Antibody Fv variants against a bacterial four helix bundle protein

The target, a bacterial four helix bundle protein: MNQLEMKRRTKEFAKEIIRLCRKLPNSREGRLIGDQIFRSGTSVAANYRSACRGRSKAEFISKLSIVEEEADETLFWLEVITEMKVLKCEKLDELMRENDEILAIVVASIKTAKRSKDPGPEDPALNSPQRGGVYLRLPME

The starting Fv (chains numbered sequentially, with H: for heavy, L: for light and no prefix for the target): VH: QVQLVQSGAEVKKPGASVKVSCKAFGYTLITYNIHWVRQAPGQGLEWVGWIRFNNGDTRYAQKFQGRVTMTRDTSISTAYMELSRLRSDDTAVYYCARYGGLSPESSKQYWGQGTMVTVSS VL: DIQMTQSPSSVSASVGDRVTIACQASQSIDNSLNWYQQRPGKAPQLLIYKASRLASGVPSRFSGSGSGTDFTLTINSLQPEDFATYYCQQTDDYPYTFGGGTKLEIK

Here is the predicted structure of the unmutated complex.
């Protein structure tokens, strides 16, 4: 996975989050959760793009850590929507799988960058952390 | 390399039940929904429902609500569809399918080979 | 239920022809539309998802367009293996209904 492909993938994720928000109910939880997930889900892509423009290893790691936080928060909101049945939509499962894949790629990229003595980032690792109880596999294995 | 293999053809009398199995090979099943789709001889495709493999949540087309039960056994990577109070118009090939993700690189649909269920008096 | 009206129900065409198949939803489904190819005795195979995105391994002579209620599958320069039945399916709301199918036959 290279940076160009990851920028495209996170941008498509942000678009699908916006489409999900269009389907949320006009209720208190739909509106309030919608505001949160809209911000966090679109921020995944925006911050990944910013990380790719980082000028140093430290800046790259710092900005990727923000992407990790936003992806984790987005996954949390997707889980809440699903568990509380705020919306019954198979697209939630598609988004959770993609979110988990993005999150695992970002975590692997941070680990690789921390181990590297050179400023260039390595490819995201093949071995990503398993996430118990939700989505356990990355397609890049 | 995800592969879905279904149980063999069944012949049933009206009023009976049938249970079709769908075994997955590969490790991606736990994170996906398994859909069931049927096709009567010479007819089009009809969506029956899906089961969320992770926790067993189901969604059925209203037409089958009350007659269909979808279950799974995570230890053997197998989904099941049971249809009760069979009628002659339930005669069809029943497919299981794993629907894909958001991108072509990470998503593919995988379909079982189909299970013919014949209901005849 | 969202009704999916597919037209034509059948079409005869020659190798090398361009064929267009239409699918209309009874209400807006945004871009939540799949196209499938099914050969006799075989399971359906996904061609197009999200109305216009080519599934992995599908030849580029297949394309999809449309949003809302009106959708089109186009097959450019037909090949012998393209003679099959084609289905659209909406995945916007349950039940995930299919169109009635279009049988593409060799002329």
């Amino acid at each position: 996975m290279n940076q160009l492909e990851m920028k495209r993938r996170t941008k498509e994720f942000a678009k699908e989050i916006i489409r999900l928000c269009r389907k949320l109910p006009n209720s208190r939880e739909g509106r309030l959760i919608g505001d949160q997930i809209f911000r966090s889900g679109t921020s995944v892509a925006a911050n990944y793009r910013s990380a790719c423009r980082g000028r140093s290893k430290a800046e790259f790691i710092s900005k990727l850590s923000i992407v990790e936080e936003e992806a984790d928060e987005t996954l949390f909101w997707l889980e809440v929507i699903t568990e509380m049945k705020v919306l019954k939509c198979e697209k939630l499962d598609e988004l959770m799988r993609e979110n988990d894949e993005i999150l695992a790629i970002v975590v692997a990229s941070i680990k690789t960058a921390k181990r590297s003595k050179d400023p260039g980032p390595e490819d995201p690792a093949l071995n990503s952390p398993q996430r118990g109880g939700v989505y356990l596999r990355l397609p890049m294995e | 390399q995800v592969q879905l293999v279904q149980s063999g053809a069944e012949v049933k009398k009206p009023g009976a039940s049938v249970k079709v199995s769908c075994k997955a090979f590969g490790y991606t099943l736990i994170t996906y929904n398994i859909h069931w789709v049927r096709q009567a001889p010479g007819q089009g495709l009809e969506w029956v429902g899906w089961i969320r493999f992770n926790n067993g949540d189901t969604r059925y087309a209203q037409k089958f609500q009350g007659r269909v039960t979808m279950t799974r056994d995570t230890s053997i990577s197998t989904a099941y569809m049971e249809l009760s109070r069979l009628r002659s118009d339930d005669t069809a090939v029943y497919y299981c399918a794993r629907y894909g993700g958001l991108s072509p690189e990470s998503s593919k649909q995988y379909w079982g080979q189909g299970t013919m269920v014949t209901v005849s008096s | 239920d969202i009704q999916m009206t597919q037209s034509p129900s059948s079409v005869s065409a020659s190798v090398g022809d361009r064929v267009t198949i239409a699918c209309q939803a009874s209400q807006s489904i945004d871009n939540s539309l799949n196209w499938y190819q099914q050969r006799p005795g075989k399971a359906p195979q996904l061609l197009i998802y999200k109305a216009s995105r080519l599934a992995s391994g599908v030849p580029s002579r297949f394309s999809g367009s449309g949003s809302g209620t009106d959708f089109t599958l186009t097959i450019n320069s037909l090949q012998p293996e393209d003679f099959a039945t084609y289905y659209c399916q909406q995945t916007d709301d349950y039940p995930y209904t299919f169109g009635g199918g279009t049988k593409l036959e060799i002329k």

All structures and binding outcomes here were computed, and none was checked by experiment.

1. H:E105D probably left the binder holding the target far less tightly, going by the prediction. H:Glu105, in CDR-H3, had formed a salt bridge with target Arg8, and with aspartate the complex could no longer be modelled reliably. Aspartate keeps the charge but is one methylene shorter, so reach seemed to matter as well as charge. The starting design remained the reference.

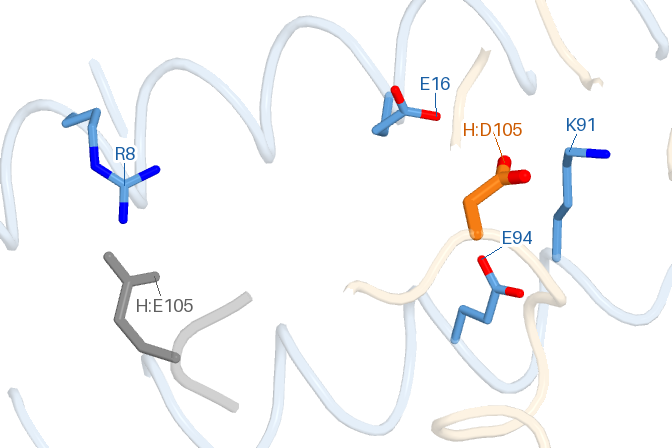
H:E105D laid onto the earlier pose, with the old side chain in gray, the new one in orange, and target Arg8, Glu16, Lys91 and Glu94 in blue. Here and below, any dashes link polar atoms that lie close in one sampled model; some don't hold up in repeat predictions, and the text doesn't count them.

2. Now, when it came to H:E105Y, predicted binding got much worse. The glutamate that paired with Arg8 gave way to a bulky, neutral ring, and the Fv found no convincing placement on the target. Tyrosine can stack against arginine, but that apparently could not stand in for a salt bridge here. The edit was dropped.

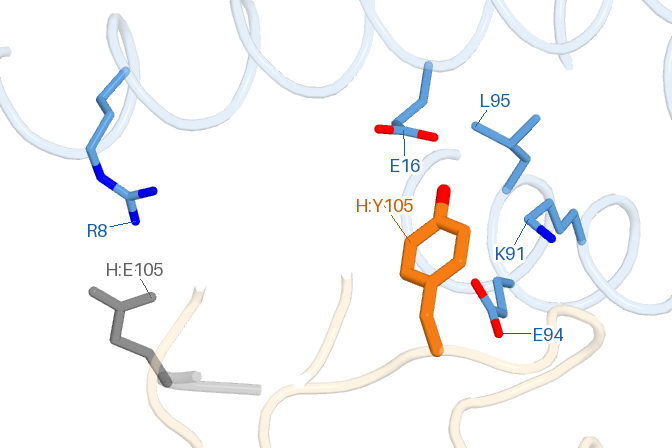
H:E105Y laid onto the earlier pose, with target Arg8, Glu16, Lys91, Glu94 and Leu95.

3. Put simply, H:S103P was predicted to make this binder stick far less tightly. H:Ser103, also in CDR-H3, had made no consistent contact with the target, yet proline left the binding arrangement uncertain. No direct contact explained that. Proline restricts the backbone and removes an amide hydrogen, so it may have distorted the loop that presented H:Leu102 and H:Glu105. The serine stayed.

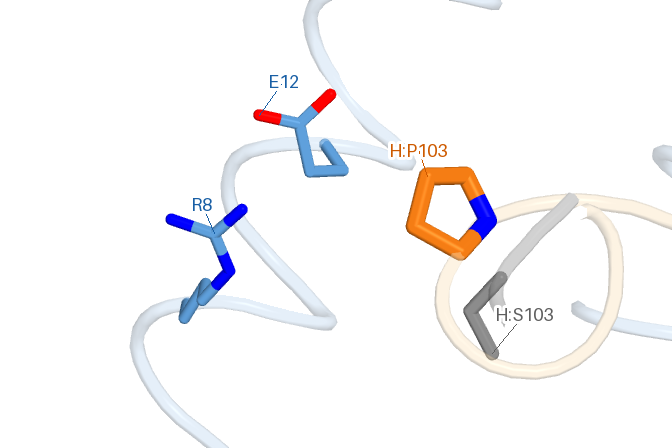
H:S103P with target Arg8 and Glu12.

4. The H:L102N variant was expected to bind the target far worse. H:Leu102 had reached out from CDR-H3 to rest against target Glu16, Glu94, Leu95 and Glu98, whereas asparagine gave no trustworthy complex. Although that patch is acidic, Leu95 and the carbon stems of the glutamates offer nonpolar surface, which a small polar amide probably suited poorly. The reference did not change.

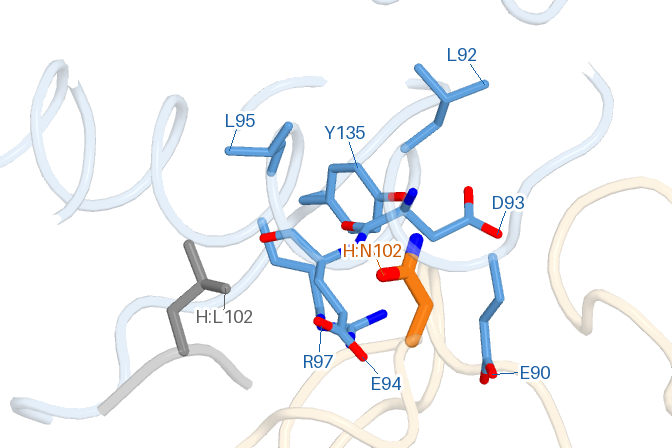
H:L102N laid onto the earlier pose, with target residues including Asp93, Glu94, Leu95 and Arg97.

5. Following H:T31K, the complex showed improved predicted binding. H:Thr31, in CDR-H1, had lain against target Arg97 and made a backbone hydrogen bond to it. Lysine kept both interactions and added a salt bridge to Asp100, so its length and positive charge were the likely advantage. Elsewhere, H:Arg52 came into contact with Thr82, and L:Tyr94 with Cys89. This variant became the reference.

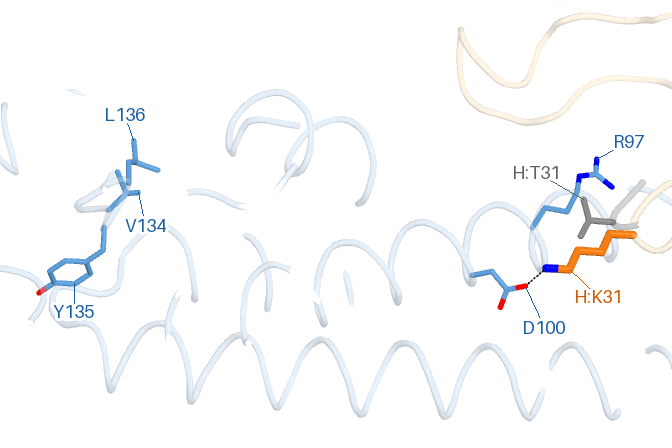
H:T31K with target Arg97, Asp100, Val134, Tyr135 and Leu136.

6. H:L102F probably tightened the binder's hold on the target, as modelled. Phenylalanine retained the leucine's contacts with Glu16, Glu94, Leu95 and Glu98 and also reached Glu12 and Phe13. The larger ring seemed to fill this helical patch more completely, with Phe13 as an aromatic partner. H:Glu105 regained its Arg8 salt bridge and leaned on Arg9, while H:Asp57 met Lys88. The gain came despite lost packing of H:His35 on Glu90 and H:Arg52 on Thr82, and a lost backbone hydrogen bond from H:Gly100 to Arg97. The edit joined H:T31K in the reference.

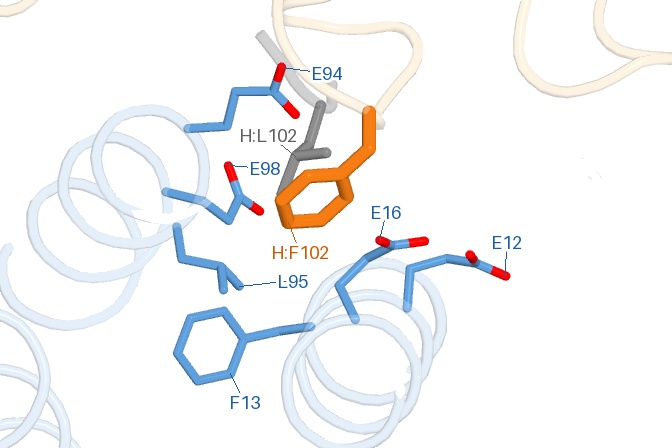
H:L102F with target Glu12, Phe13, Glu16, Glu94, Leu95 and Glu98.

7. When it came to H:N33F, computed binding got far worse. H:Asn33, in CDR-H1, had hydrogen-bonded to target Asp93, while phenylalanine pressed against Glu90 and Asp93. Nearby H:Lys31 lost its packing on Arg97 and its salt bridge to Asp100, and H:Asp57 came away from Lys88. The ring may have been too bulky to let its neighbours settle, and it was not kept.

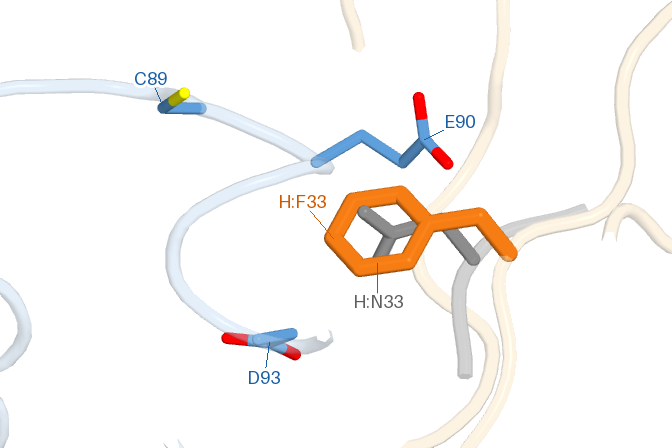
H:N33F with target Cys89, Glu90 and Asp93.

8. Put simply, H:E105P made the binder stick much less tightly in the prediction. In the reference, H:Glu105 formed salt bridges with Arg8 and Arg9 and lay along Arg9, though it also sat near the like-charged Glu5. Proline made no lasting contact. H:Phe102 lost Glu12, H:Pro104 lost Arg8 and H:Arg59 lost Lys88, while H:Trp50 picked up Glu90. Removing the charge and perhaps reshaping the loop apparently outweighed any relief from Glu5. The glutamate stayed.

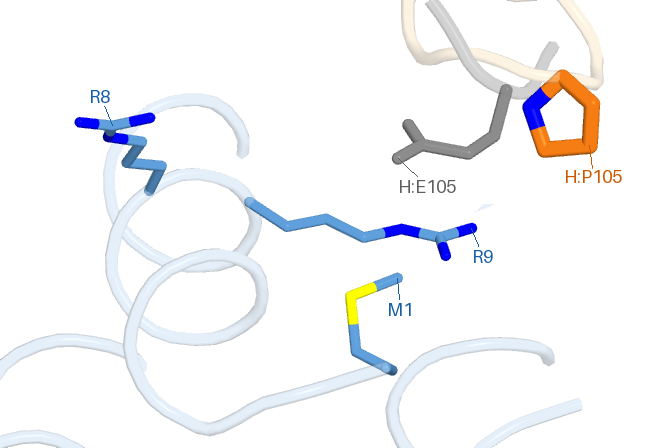
H:E105P with target Met1, Arg8 and Arg9.

9. The H:N33I variant was predicted to bind worse. Isoleucine traded the hydrogen bond to Asp93 for packing against Glu90 and Asp93, and L:Thr91 gained a hydrogen bond to Lys91. The penalty was milder than with phenylalanine, which would fit a tight space where nonpolar bulk against the Asp93 carboxylate was costly. The reference kept its asparagine.

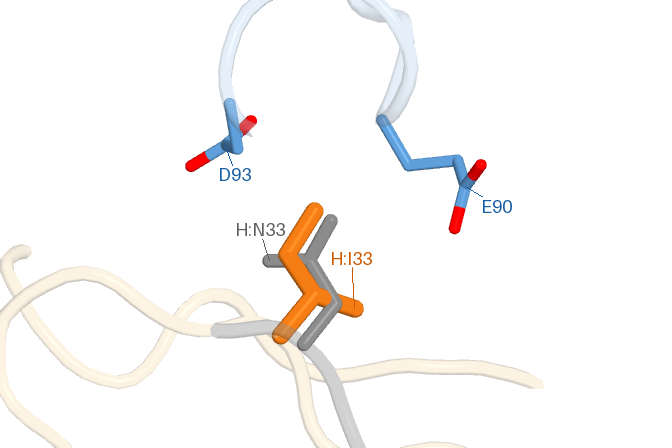
H:N33I with target Glu90 and Asp93.

10. Following H:Y32N, the modelled complex showed severely impaired binding. H:Tyr32, in CDR-H1, had rested against Arg97, which asparagine only grazed. H:Lys31 again lost its Arg97 packing and Asp100 salt bridge, and H:Trp50 exchanged Lys88 for Glu90. An aromatic ring gives arginine a broad face to lie on, and this one probably helped position the adjacent lysine too. The edit was discarded.

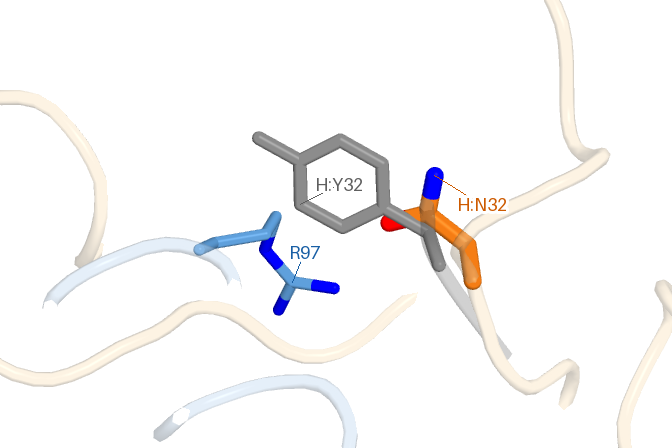
H:Y32N with target Arg97.

11. H:D57E probably left the binder with a much weaker hold, according to the prediction. Both acids formed a salt bridge from CDR-H2 to target Lys85, but glutamate did not keep the aspartate's packing against Lys88. H:Trp50 also lost Lys88, and H:Pro104 lost Arg8. On the other hand, H:Asn33 gained a hydrogen bond to Glu90, H:Ser103 gained one to Glu98, and H:Glu105 no longer sat near Glu5. The extra length may have disturbed the fit around Lys88, though these mixed changes did not explain so large a drop. The aspartate stayed.

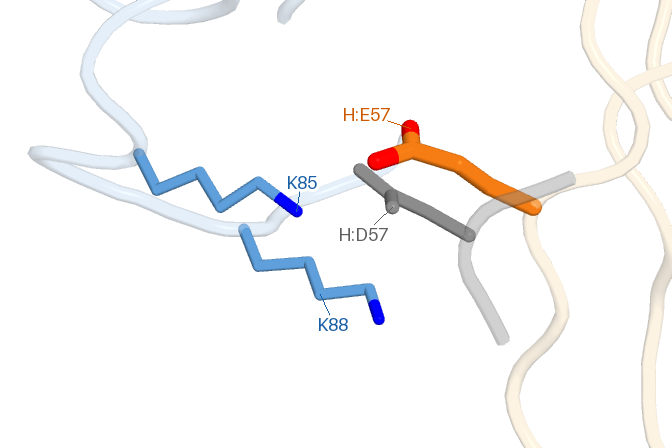
H:D57E with target Lys85 and Lys88.

12. Now, with H:N33V, predicted binding got better. Valine gave up the hydrogen bond to Asp93 and sat against Glu90 alone, whereas isoleucine and phenylalanine had also pressed on Asp93. Its compact side chain may have supplied packing without crowding. The contacts were only a partial explanation, since H:Arg59 also lost its packing on Lys88 and H:Glu105 its salt bridge to Arg9. The edit entered the reference alongside H:T31K+H:L102F.

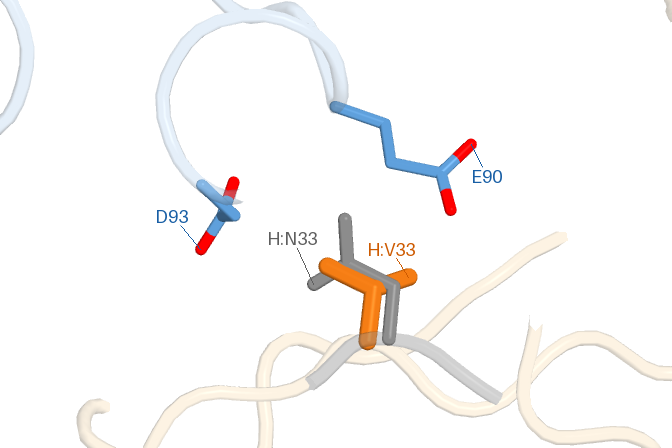
H:N33V with target Glu90 and Asp93.

13. Put simply, L:D30A was expected to make the binder stick less tightly. In the reference, L:Asp30 in CDR-L1 formed a salt bridge with target Arg19. Alanine, short and uncharged, had no persistent contact with the target. Nothing else shifted, so the missing charge pair was the likeliest cause. The edit was not carried forward.

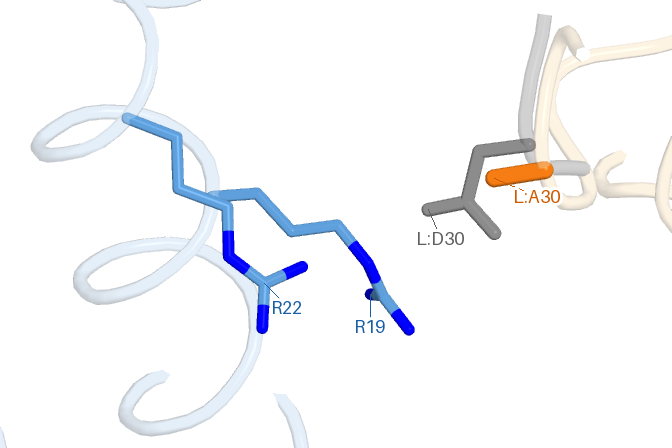
L:D30A with target Arg19 and Arg22.

14. The H:V33K variant bound far worse in the computation. Valine had fitted against Glu90, but lysine yielded no dependable binding arrangement. A positive charge might look attractive beside Glu90 and Asp93, yet the long side chain probably lacked room, in line with the isoleucine and phenylalanine results. The reference kept its valine.

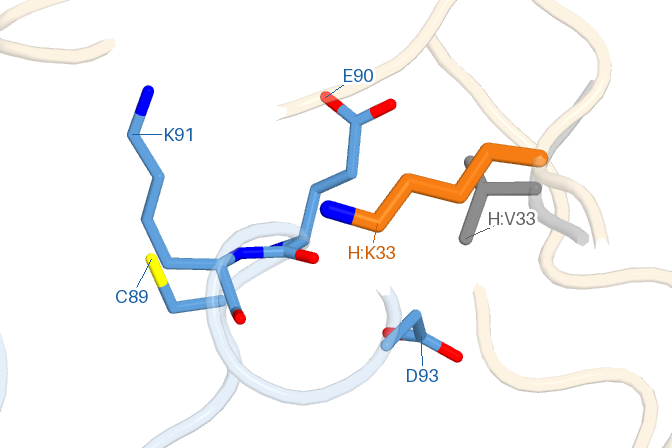
H:V33K laid onto the earlier pose, with target Cys89, Glu90, Lys91 and Asp93.

15. Following H:F102Y, the complex showed greatly impaired predicted binding. Tyrosine still touched Glu16, Glu94, Leu95 and Glu98 but lost Glu12 and Phe13, the very contacts phenylalanine had added over leucine. Its hydroxyl was probably hard to accommodate in that partly nonpolar patch. H:Glu105 switched its salt bridge from Arg8 to Arg9, and L:Tyr94 traded packing on Cys89 for a hydrogen bond to Glu90. Among like charges, L:Arg53 drew close to Arg8 as L:Lys50 left Arg19. The phenylalanine stayed.

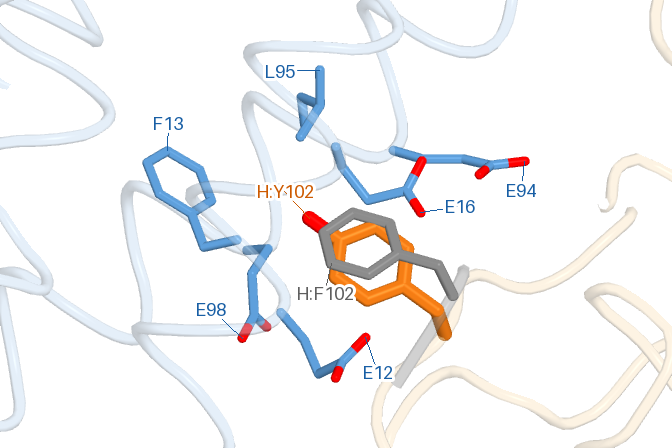
H:F102Y with target Glu12, Phe13, Glu16, Glu94, Leu95 and Glu98.

The best design overall was H:T31K+H:N33V+H:L102F, which was predicted to bind far better than the start and had a confidently modelled interface.

Its sequence: VH: QVQLVQSGAEVKKPGASVKVSCKAFGYTLIKYVIHWVRQAPGQGLEWVGWIRFNNGDTRYAQKFQGRVTMTRDTSISTAYMELSRLRSDDTAVYYCARYGGFSPESSKQYWGQGTMVTVSS VL: DIQMTQSPSSVSASVGDRVTIACQASQSIDNSLNWYQQRPGKAPQLLIYKASRLASGVPSRFSGSGSGTDFTLTINSLQPEDFATYYCQQTDDYPYTFGGGTKLEIK

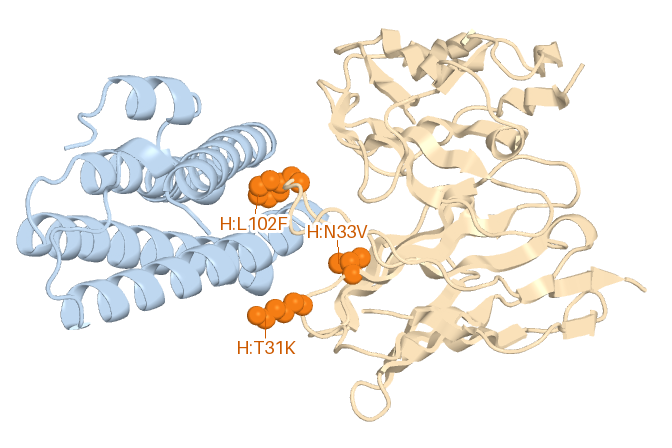
The whole final complex, with the target in pale blue, the binder in pale orange and the side chains of H:T31K+H:N33V+H:L102F as orange spheres.

For this target, the predictions favored a well-fitted hydrophobic ring among complementary charges. In CDR-H3, that meant H:Phe102 against Phe13, Leu95 and the surrounding glutamates, plus H:Glu105 with enough reach for Arg8. In CDR-H1, they favored the long, positive H:Lys31 for Asp100, the aromatic H:Tyr32 for Arg97 and the small, nonpolar H:Val33 for Glu90. Aspartates suited H:57, facing Lys85, and L:30, facing Arg19.

The final model also paired H:Arg52 with Asp93, H:His35 with Glu90, L:Lys50 with Glu16, L:Arg53 with Glu12 and L:Asp92 with Lys23, while H:Trp50 and L:Tyr94 lay against the loop around Cys89. No trial varied those positions.

The predictions argued against polar groups at H:102, side chains larger than valine at H:33, proline at H:103 or H:105, and removing the ring at H:32 or the charge at H:105 or L:30. They also disfavored swapping aspartate and glutamate at H:57 or H:105, where keeping the charge was not enough without the matching length.